Client: The target is the archaeal DNA-directed RNA polymerase subunit Rpo11: MEIDILEENDREIKIALINQDHTIANLMKSIFLEDERIEIASYNIDHPTLSDPILHIKAKENTDLHQTINEILEKTIEEFKDLEKQFAETK

The starting minibinder is: SRLMVNLYAALFPLDFRQAKKETGGKDRDEVRRAFREIVAKSFPNLAKAAGLTPDELADRVFDAILKGPEEFLRVVAEILEEAERREAEAAAHH

Here is the predicted structure of the unmutated complex.
Amino acid sequence: MEIDILEENDREIKIALINQDHTIANLMKSIFLEDERIEIASYNIDHPTLSDPILHIKAKENTDLHQTINEILEKTIEEFKDLEKQFAETK
Amino acid sequence: SRLMVNLYAALFPLDFRQAKKETGGKDRDEVRRAFREIVAKSFPNLAKAAGLTPDELADRVFDAILKGPEEFLRVVAEILEEAERREAEAAAHH
């Protein structure tokens, strides 16, 4: 599996993005940093050519971590609808 | 889970966007071929876990993206459920 949850508690999650690179990890980080409910969004790659990125997300106090992450991701997924419409007539 | 579905569902459109960028985004068949190549590098383990070739995975996701976010999320959830089912069966055979 290309997503592995390494650590998790009520406010934090660390996620390995297996087979991804710095570009994808940075975009994922940016998605979360735009939301005011997120205290920390960062990633680290120990060895850029040998290691997978590890994404670290921490929610602010009094924030439901999973619900907030899911809301952010679902909003992002909705935003892709405009990029795909140019092929709408194709079967 | 909802979280896992959403994490994969956020990654696939990034690969789709990259495929459109590499090809100019005007020819559906060219975009599909580029997406297949990217998915084969990005998601070989999910493909194997779901019992799909990388190209089969890429094609199912590509078609679902073009149908909109509701169908896309449903298809991603189906692929993950199949992967989890197959891994549970494999674990039971030791």

Consultant: All structures and binding effects here are computed predictions, not measurements.

Client: In the first round, does the binder gain affinity from Tyr8Val+Ala9Gln?

Consultant: No, predicted affinity falls sharply. In the binder's first helix, Tyr8 lies against target Met1 and Ile3 and hydrogen-bonds to the backbone of Glu2 and Ile3, while Ala9 touches target Ile77. Valine lacks tyrosine's reach and hydroxyl, but the new complex cannot be modelled reliably, so the cause is uncertain.

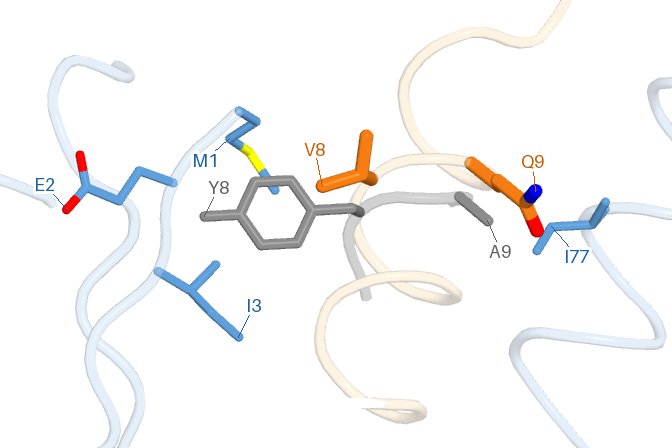
Tyr8Val+Ala9Gln near target Met1, Glu2, Ile3 and Ile77, with old side chains gray, new ones orange and target residues blue. Only one of the repeated predictions is pictured each time, with dashes for its possible hydrogen bonds; the text follows the consensus of the predictions, so the two can differ.

Client: Does Arg2Glu+Leu3Phe favour or disfavour binding?

Consultant: It is predicted to disfavour binding. Arg2, early in the first helix, hydrogen-bonds to target Gln67 and forms a salt bridge with Glu74; glutamate only grazes target Asn70. Phe3 keeps leucine's contacts with target His66 and Ile69, adding Ile5 and Ile13. Reversing the charge near Glu74 may outweigh that extra packing.

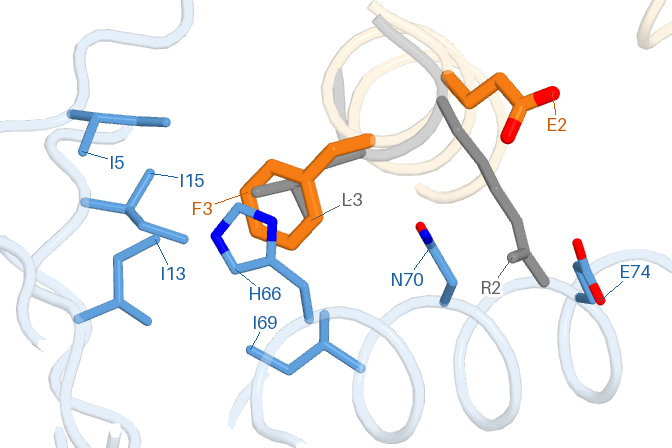
Arg2Glu+Leu3Phe near target Ile5, Ile13, His66, Ile69, Asn70 and Glu74.

Client: True or false: with Phe43Trp+Glu87Asp, the binder no longer binds as well as the running best.

Consultant: False; it is predicted to bind about as well. The larger ring at loop position 43 keeps target Glu2 and reaches Ile3. Asp87, in the fifth helix, loses a faint touch on target Met1, as other Met1 contacts also go. Gains and losses may cancel.

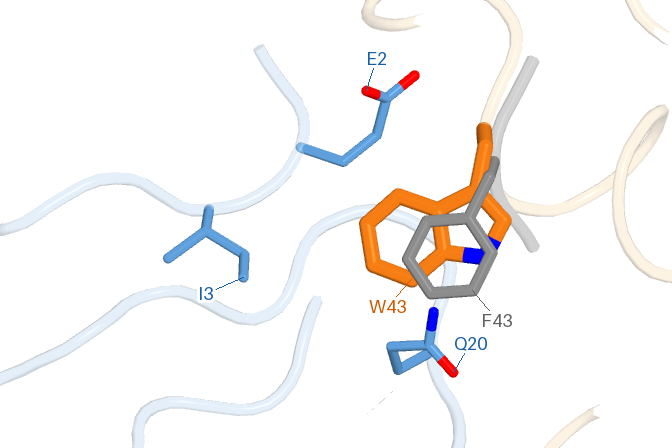
Phe43Trp near target Glu2, Ile3 and Gln20.

Client: How does Lys20Leu affect binding strength?

Consultant: Predicted strength is essentially unaffected. This first-helix position trades a hydrogen bond to the backbone of target Leu83 for nonpolar contact with Phe87, apparently an even exchange.

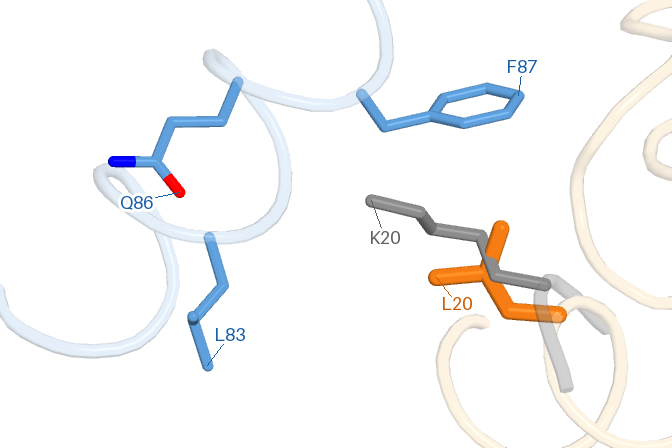
Lys20Leu near target Leu83, Gln86 and Phe87.

Client: Is Asp15Asn a gain-of-affinity change?

Consultant: Yes, predicted affinity improves, making this the running best. Asp15, in the first helix, has no stable contact, whereas asparagine brushes target Gln20 and Ile24. Binder Ser42 also gains a backbone hydrogen bond to target Asn19. These modest contacts explain little, but a neutral amide may be easier than a charge to shield from water.

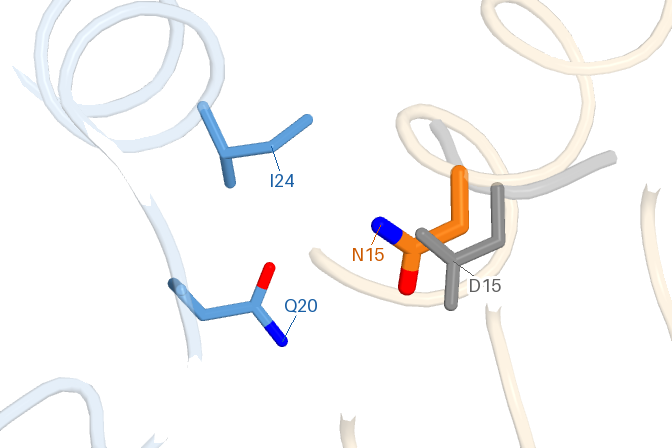
Asp15Asn near target Gln20 and Ile24.

Client: Does Leu14Phe+Asn45Asp help or hinder binding?

Consultant: Neither, by prediction. In the first helix, Phe14 keeps target Leu27, Met28 and Phe80 but loses Ile24. In the third helix, Asp45 retains the backbone hydrogen bond to target Glu2, but loses the side-chain one, leaves Met1 and puts like charges together. The contacts don't explain why this is tolerated.

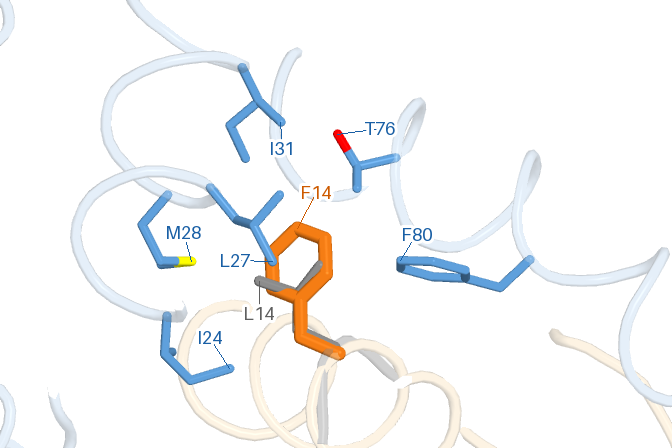
Leu14Phe near target Ile24, Leu27, Met28 and Phe80.

Client: True or false: Leu11Arg+Leu66Phe weakens binding relative to the running best.

Consultant: True, predicted binding is far weaker. Arg11, in the first helix, meets target Ile3, Gln20 and Met28 just as leucine does, but brings an unpaired charge to a largely nonpolar patch, a plausible cost. Phe66, in the fourth helix, keeps target Phe87 and adds Glu84. Neither change is isolated.

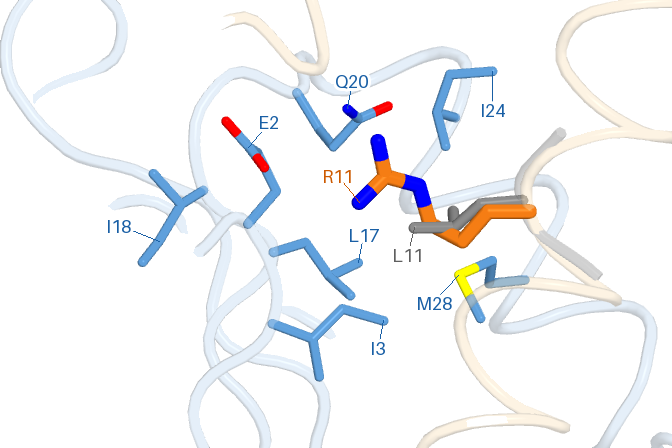
Leu11Arg near target Ile3, Gln20 and Met28.

Client: What is the impact of Ala10Met+Asn45Lys?

Consultant: Predicted binding strength increases, and both changes join the running best. Ala10, in the first helix, reaches only target Met28; methionine extends to Ile31, Leu73, Thr76 and Phe80, probably filling spare hydrophobic space. Lys45 loses asparagine's side-chain hydrogen bond to target Glu2 but keeps the backbone one. Its charge may suit Glu2, although no salt bridge appears.

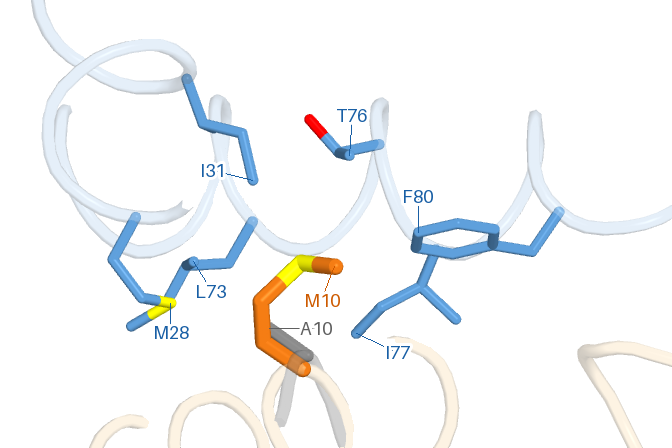
Ala10Met near target Met28, Ile31, Leu73, Thr76 and Phe80.

Client: Does Asn6Arg+Phe43His raise affinity?

Consultant: No, predicted affinity is about the same. In the first helix, Arg6 keeps asparagine's hydrogen bond to target Asn70 and adds Ile69, but loses Glu74. His43 only skims target Glu2 and Gln20. Binder Arg2 loses its polar contacts, perhaps offset by binder Leu3 and Leu7 reaching target Ile5.

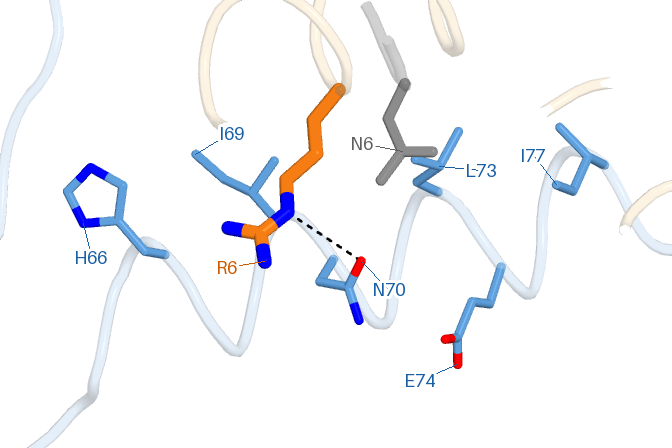
Asn6Arg near target Ile69, Asn70, Leu73 and Glu74.

Client: Is Leu14Phe+Ile65Val favourable or unfavourable for binding?

Consultant: It is predicted to be strongly unfavourable. Leu14 contacts target Ile24, Leu27 and Met28, while phenylalanine keeps only Ile24. Binder Met10 and Leu11 lose Met28 too. Phe14 was tolerated beside Ala10, so it may now crowd the larger Met10. However, Val65 in the fourth helix could contribute, despite still touching target Leu83.

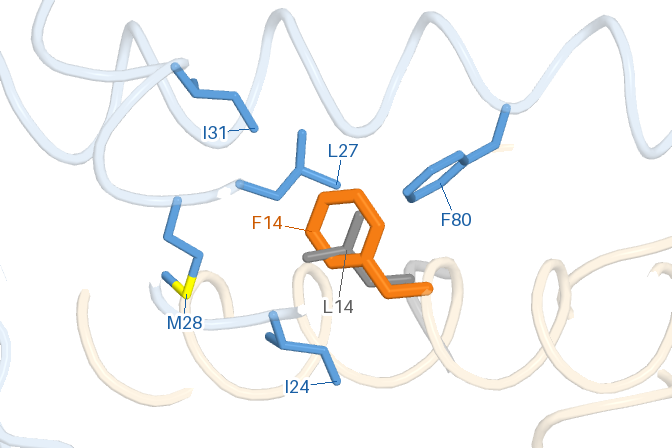
Leu14Phe near target Ile24, Leu27, Met28 and Ile31.

Client: True or false: with Leu7Lys, the binder falls behind the running best.

Consultant: True, it is predicted to bind much less well. Leu7, in the first helix, nestles against target Ile3, Ile15 and Leu73. Lysine leaves Leu73, adds Ile5 and Ile13, and forms a salt bridge with Glu8, while binder Arg2 loses its polar contacts. The new bridge probably cannot repay placing a charge among isoleucines.

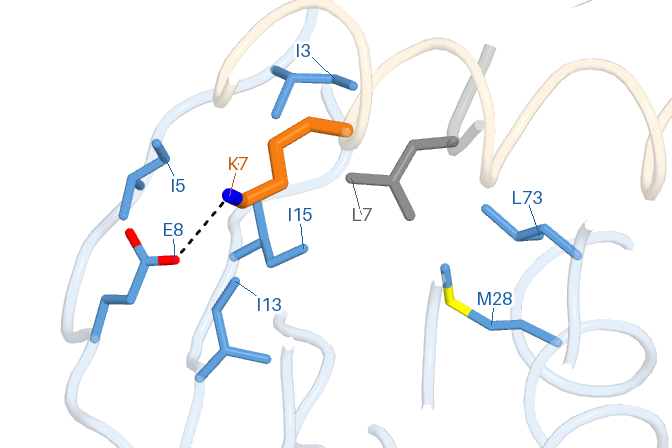
Leu7Lys near target Ile3, Ile5, Glu8, Ile13, Ile15 and Leu73.

Client: What does Leu11Tyr+Phe72Tyr do to binding strength?

Consultant: Predicted strength drops steeply. Tyr11 adds target Leu17 and Ile24 to leucine's contacts, but binder Leu14 loses target Met28, Met10 loses Phe80, and Asn15 loses a hydrogen bond to Gln20. The bulky ring may displace its neighbours. Tyr72, in the fifth helix, still meets target Ile77, though its hydroxyl could also be costly.

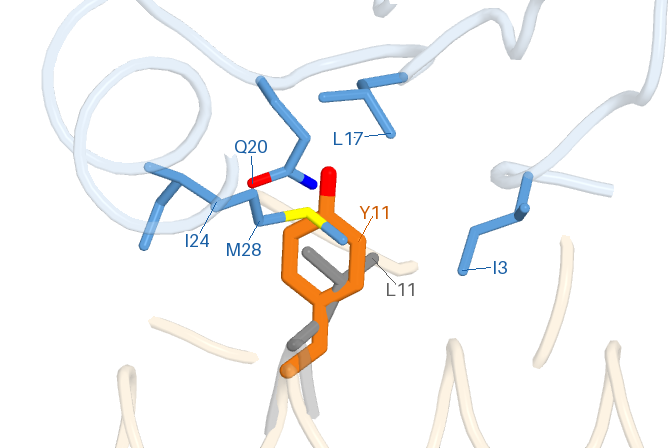
Leu11Tyr near target Ile3, Leu17, Gln20, Ile24 and Met28.

Client: Is Arg28Glu+Phe43His a gain in affinity?

Consultant: No, it reduces predicted affinity. Glu28, in the second helix, touches target Phe87 as arginine does. His43 again weakens the contact with target Glu2, and packing on target Ile69, Met28 and Met1 thins elsewhere. His43 was tolerated alongside Arg6, so the cause is unclear.

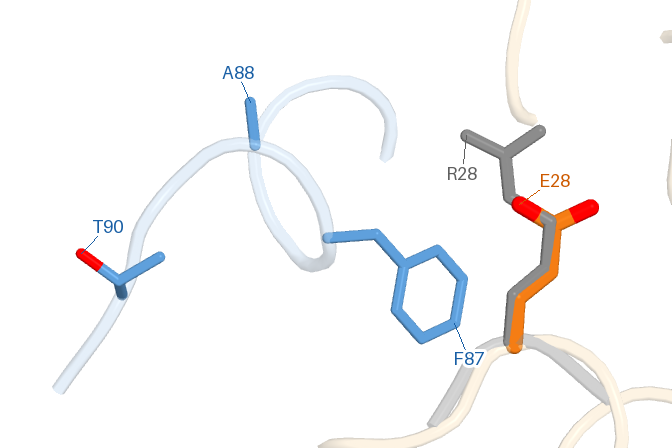
Arg28Glu near target Phe87, Ala88 and Thr90.

Client: Does Ala9Met work for or against binding?

Consultant: Against, the predictions say. Methionine turns a glancing touch on target Ile77 into real packing, but binder Pro69 loses that same residue and Gly68 loses a backbone hydrogen bond to target Glu84. The longer side chain may be competing for occupied space.

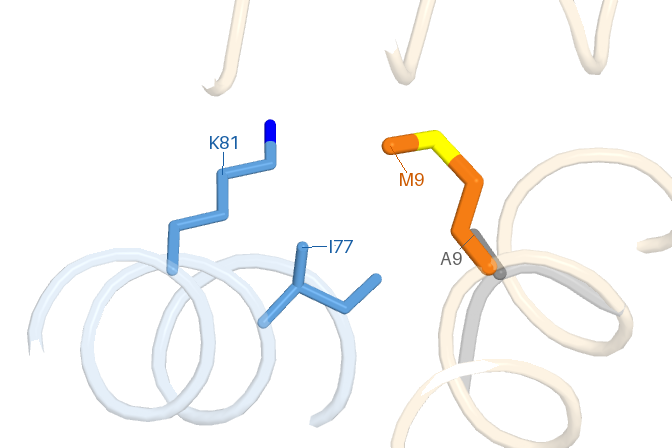
Ala9Met near target Ile77 and Lys81.

Client: True or false: Pro13Leu+Arg17Gln binds less well than the running best.

Consultant: False; predicted binding improves, and the pair is carried forward. Leu13 keeps proline's contact with target Phe80 and adds Ile77. Gln17 settles against Phe80, where arginine had no lasting contact. Replacing proline also restores a backbone hydrogen-bond donor, which may steady the first helix. The changes' separate shares are unknown.

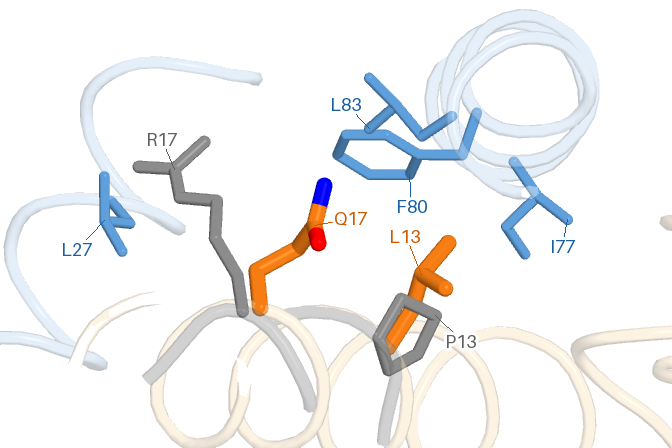
Pro13Leu+Arg17Gln near target Leu27, Ile77, Phe80 and Leu83.

Client: What effect does Gln18Ile+Arg28Pro have on binding strength?

Consultant: Predicted strength holds about level, so the running best stays. Ile18, in the first helix, swaps light touches on target Thr23, Ile24 and Leu27 for firmer contact with Ile24. Pro28 sits closer against target Phe87, but binder Phe16 loses it, perhaps cancelling the gain.

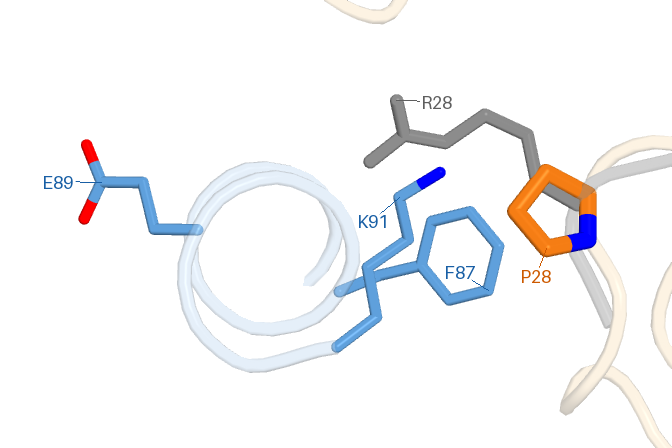
Arg28Pro near target Phe87, Glu89 and Lys91.

Client: Which design is best overall?

Consultant: The one carrying Ala10Met+Pro13Leu+Asp15Asn+Arg17Gln+Asn45Lys. It is predicted to bind far better than the start, with a confidently modelled interface: SRLMVNLYAMLFLLNFQQAKKETGGKDRDEVRRAFREIVAKSFPKLAKAAGLTPDELADRVFDAILKGPEEFLRVVAEILEEAERREAEAAAHH

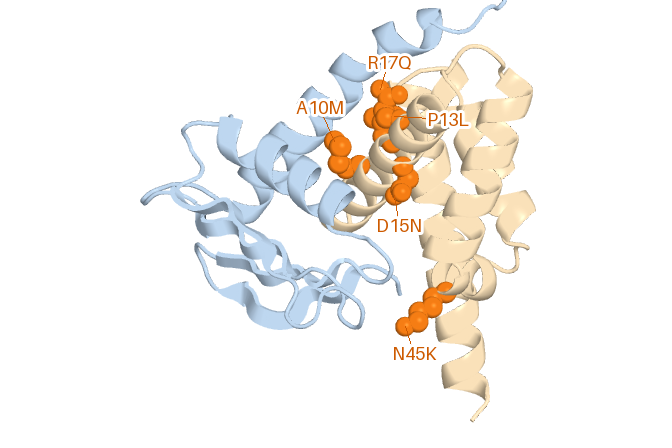
The final complex, with the target pale blue, the binder pale orange and side chains that differ from the start as orange spheres.

Client: What does this target want from a binder?

Consultant: The predictions favour a helix with nonpolar, non-aromatic side chains along its central face. Binder Leu7 and Leu11 cover target Ile3 and its surroundings, Met10 and Leu14 cover Met28 and Ile31, and Leu13 covers Ile77 and Phe80.

Around these, they favour neutral amides at binder positions 15 and 17, Tyr8 and the backbone of residues 45 and 46 hydrogen-bonding to the target's N-terminal segment, and Arg2 and Asn6 facing target Glu74. Binder positions 20 and 45 appear more forgiving.

They argue against lysine at binder position 7 and methionine at 9. Less certainly, since the evidence comes from paired changes, they discourage shrinking Tyr8, an acid at 2, arginine or tyrosine at 11, and phenylalanine at 14 beside Met10. Added bulk seems useful where it fills empty space without displacing a neighbour.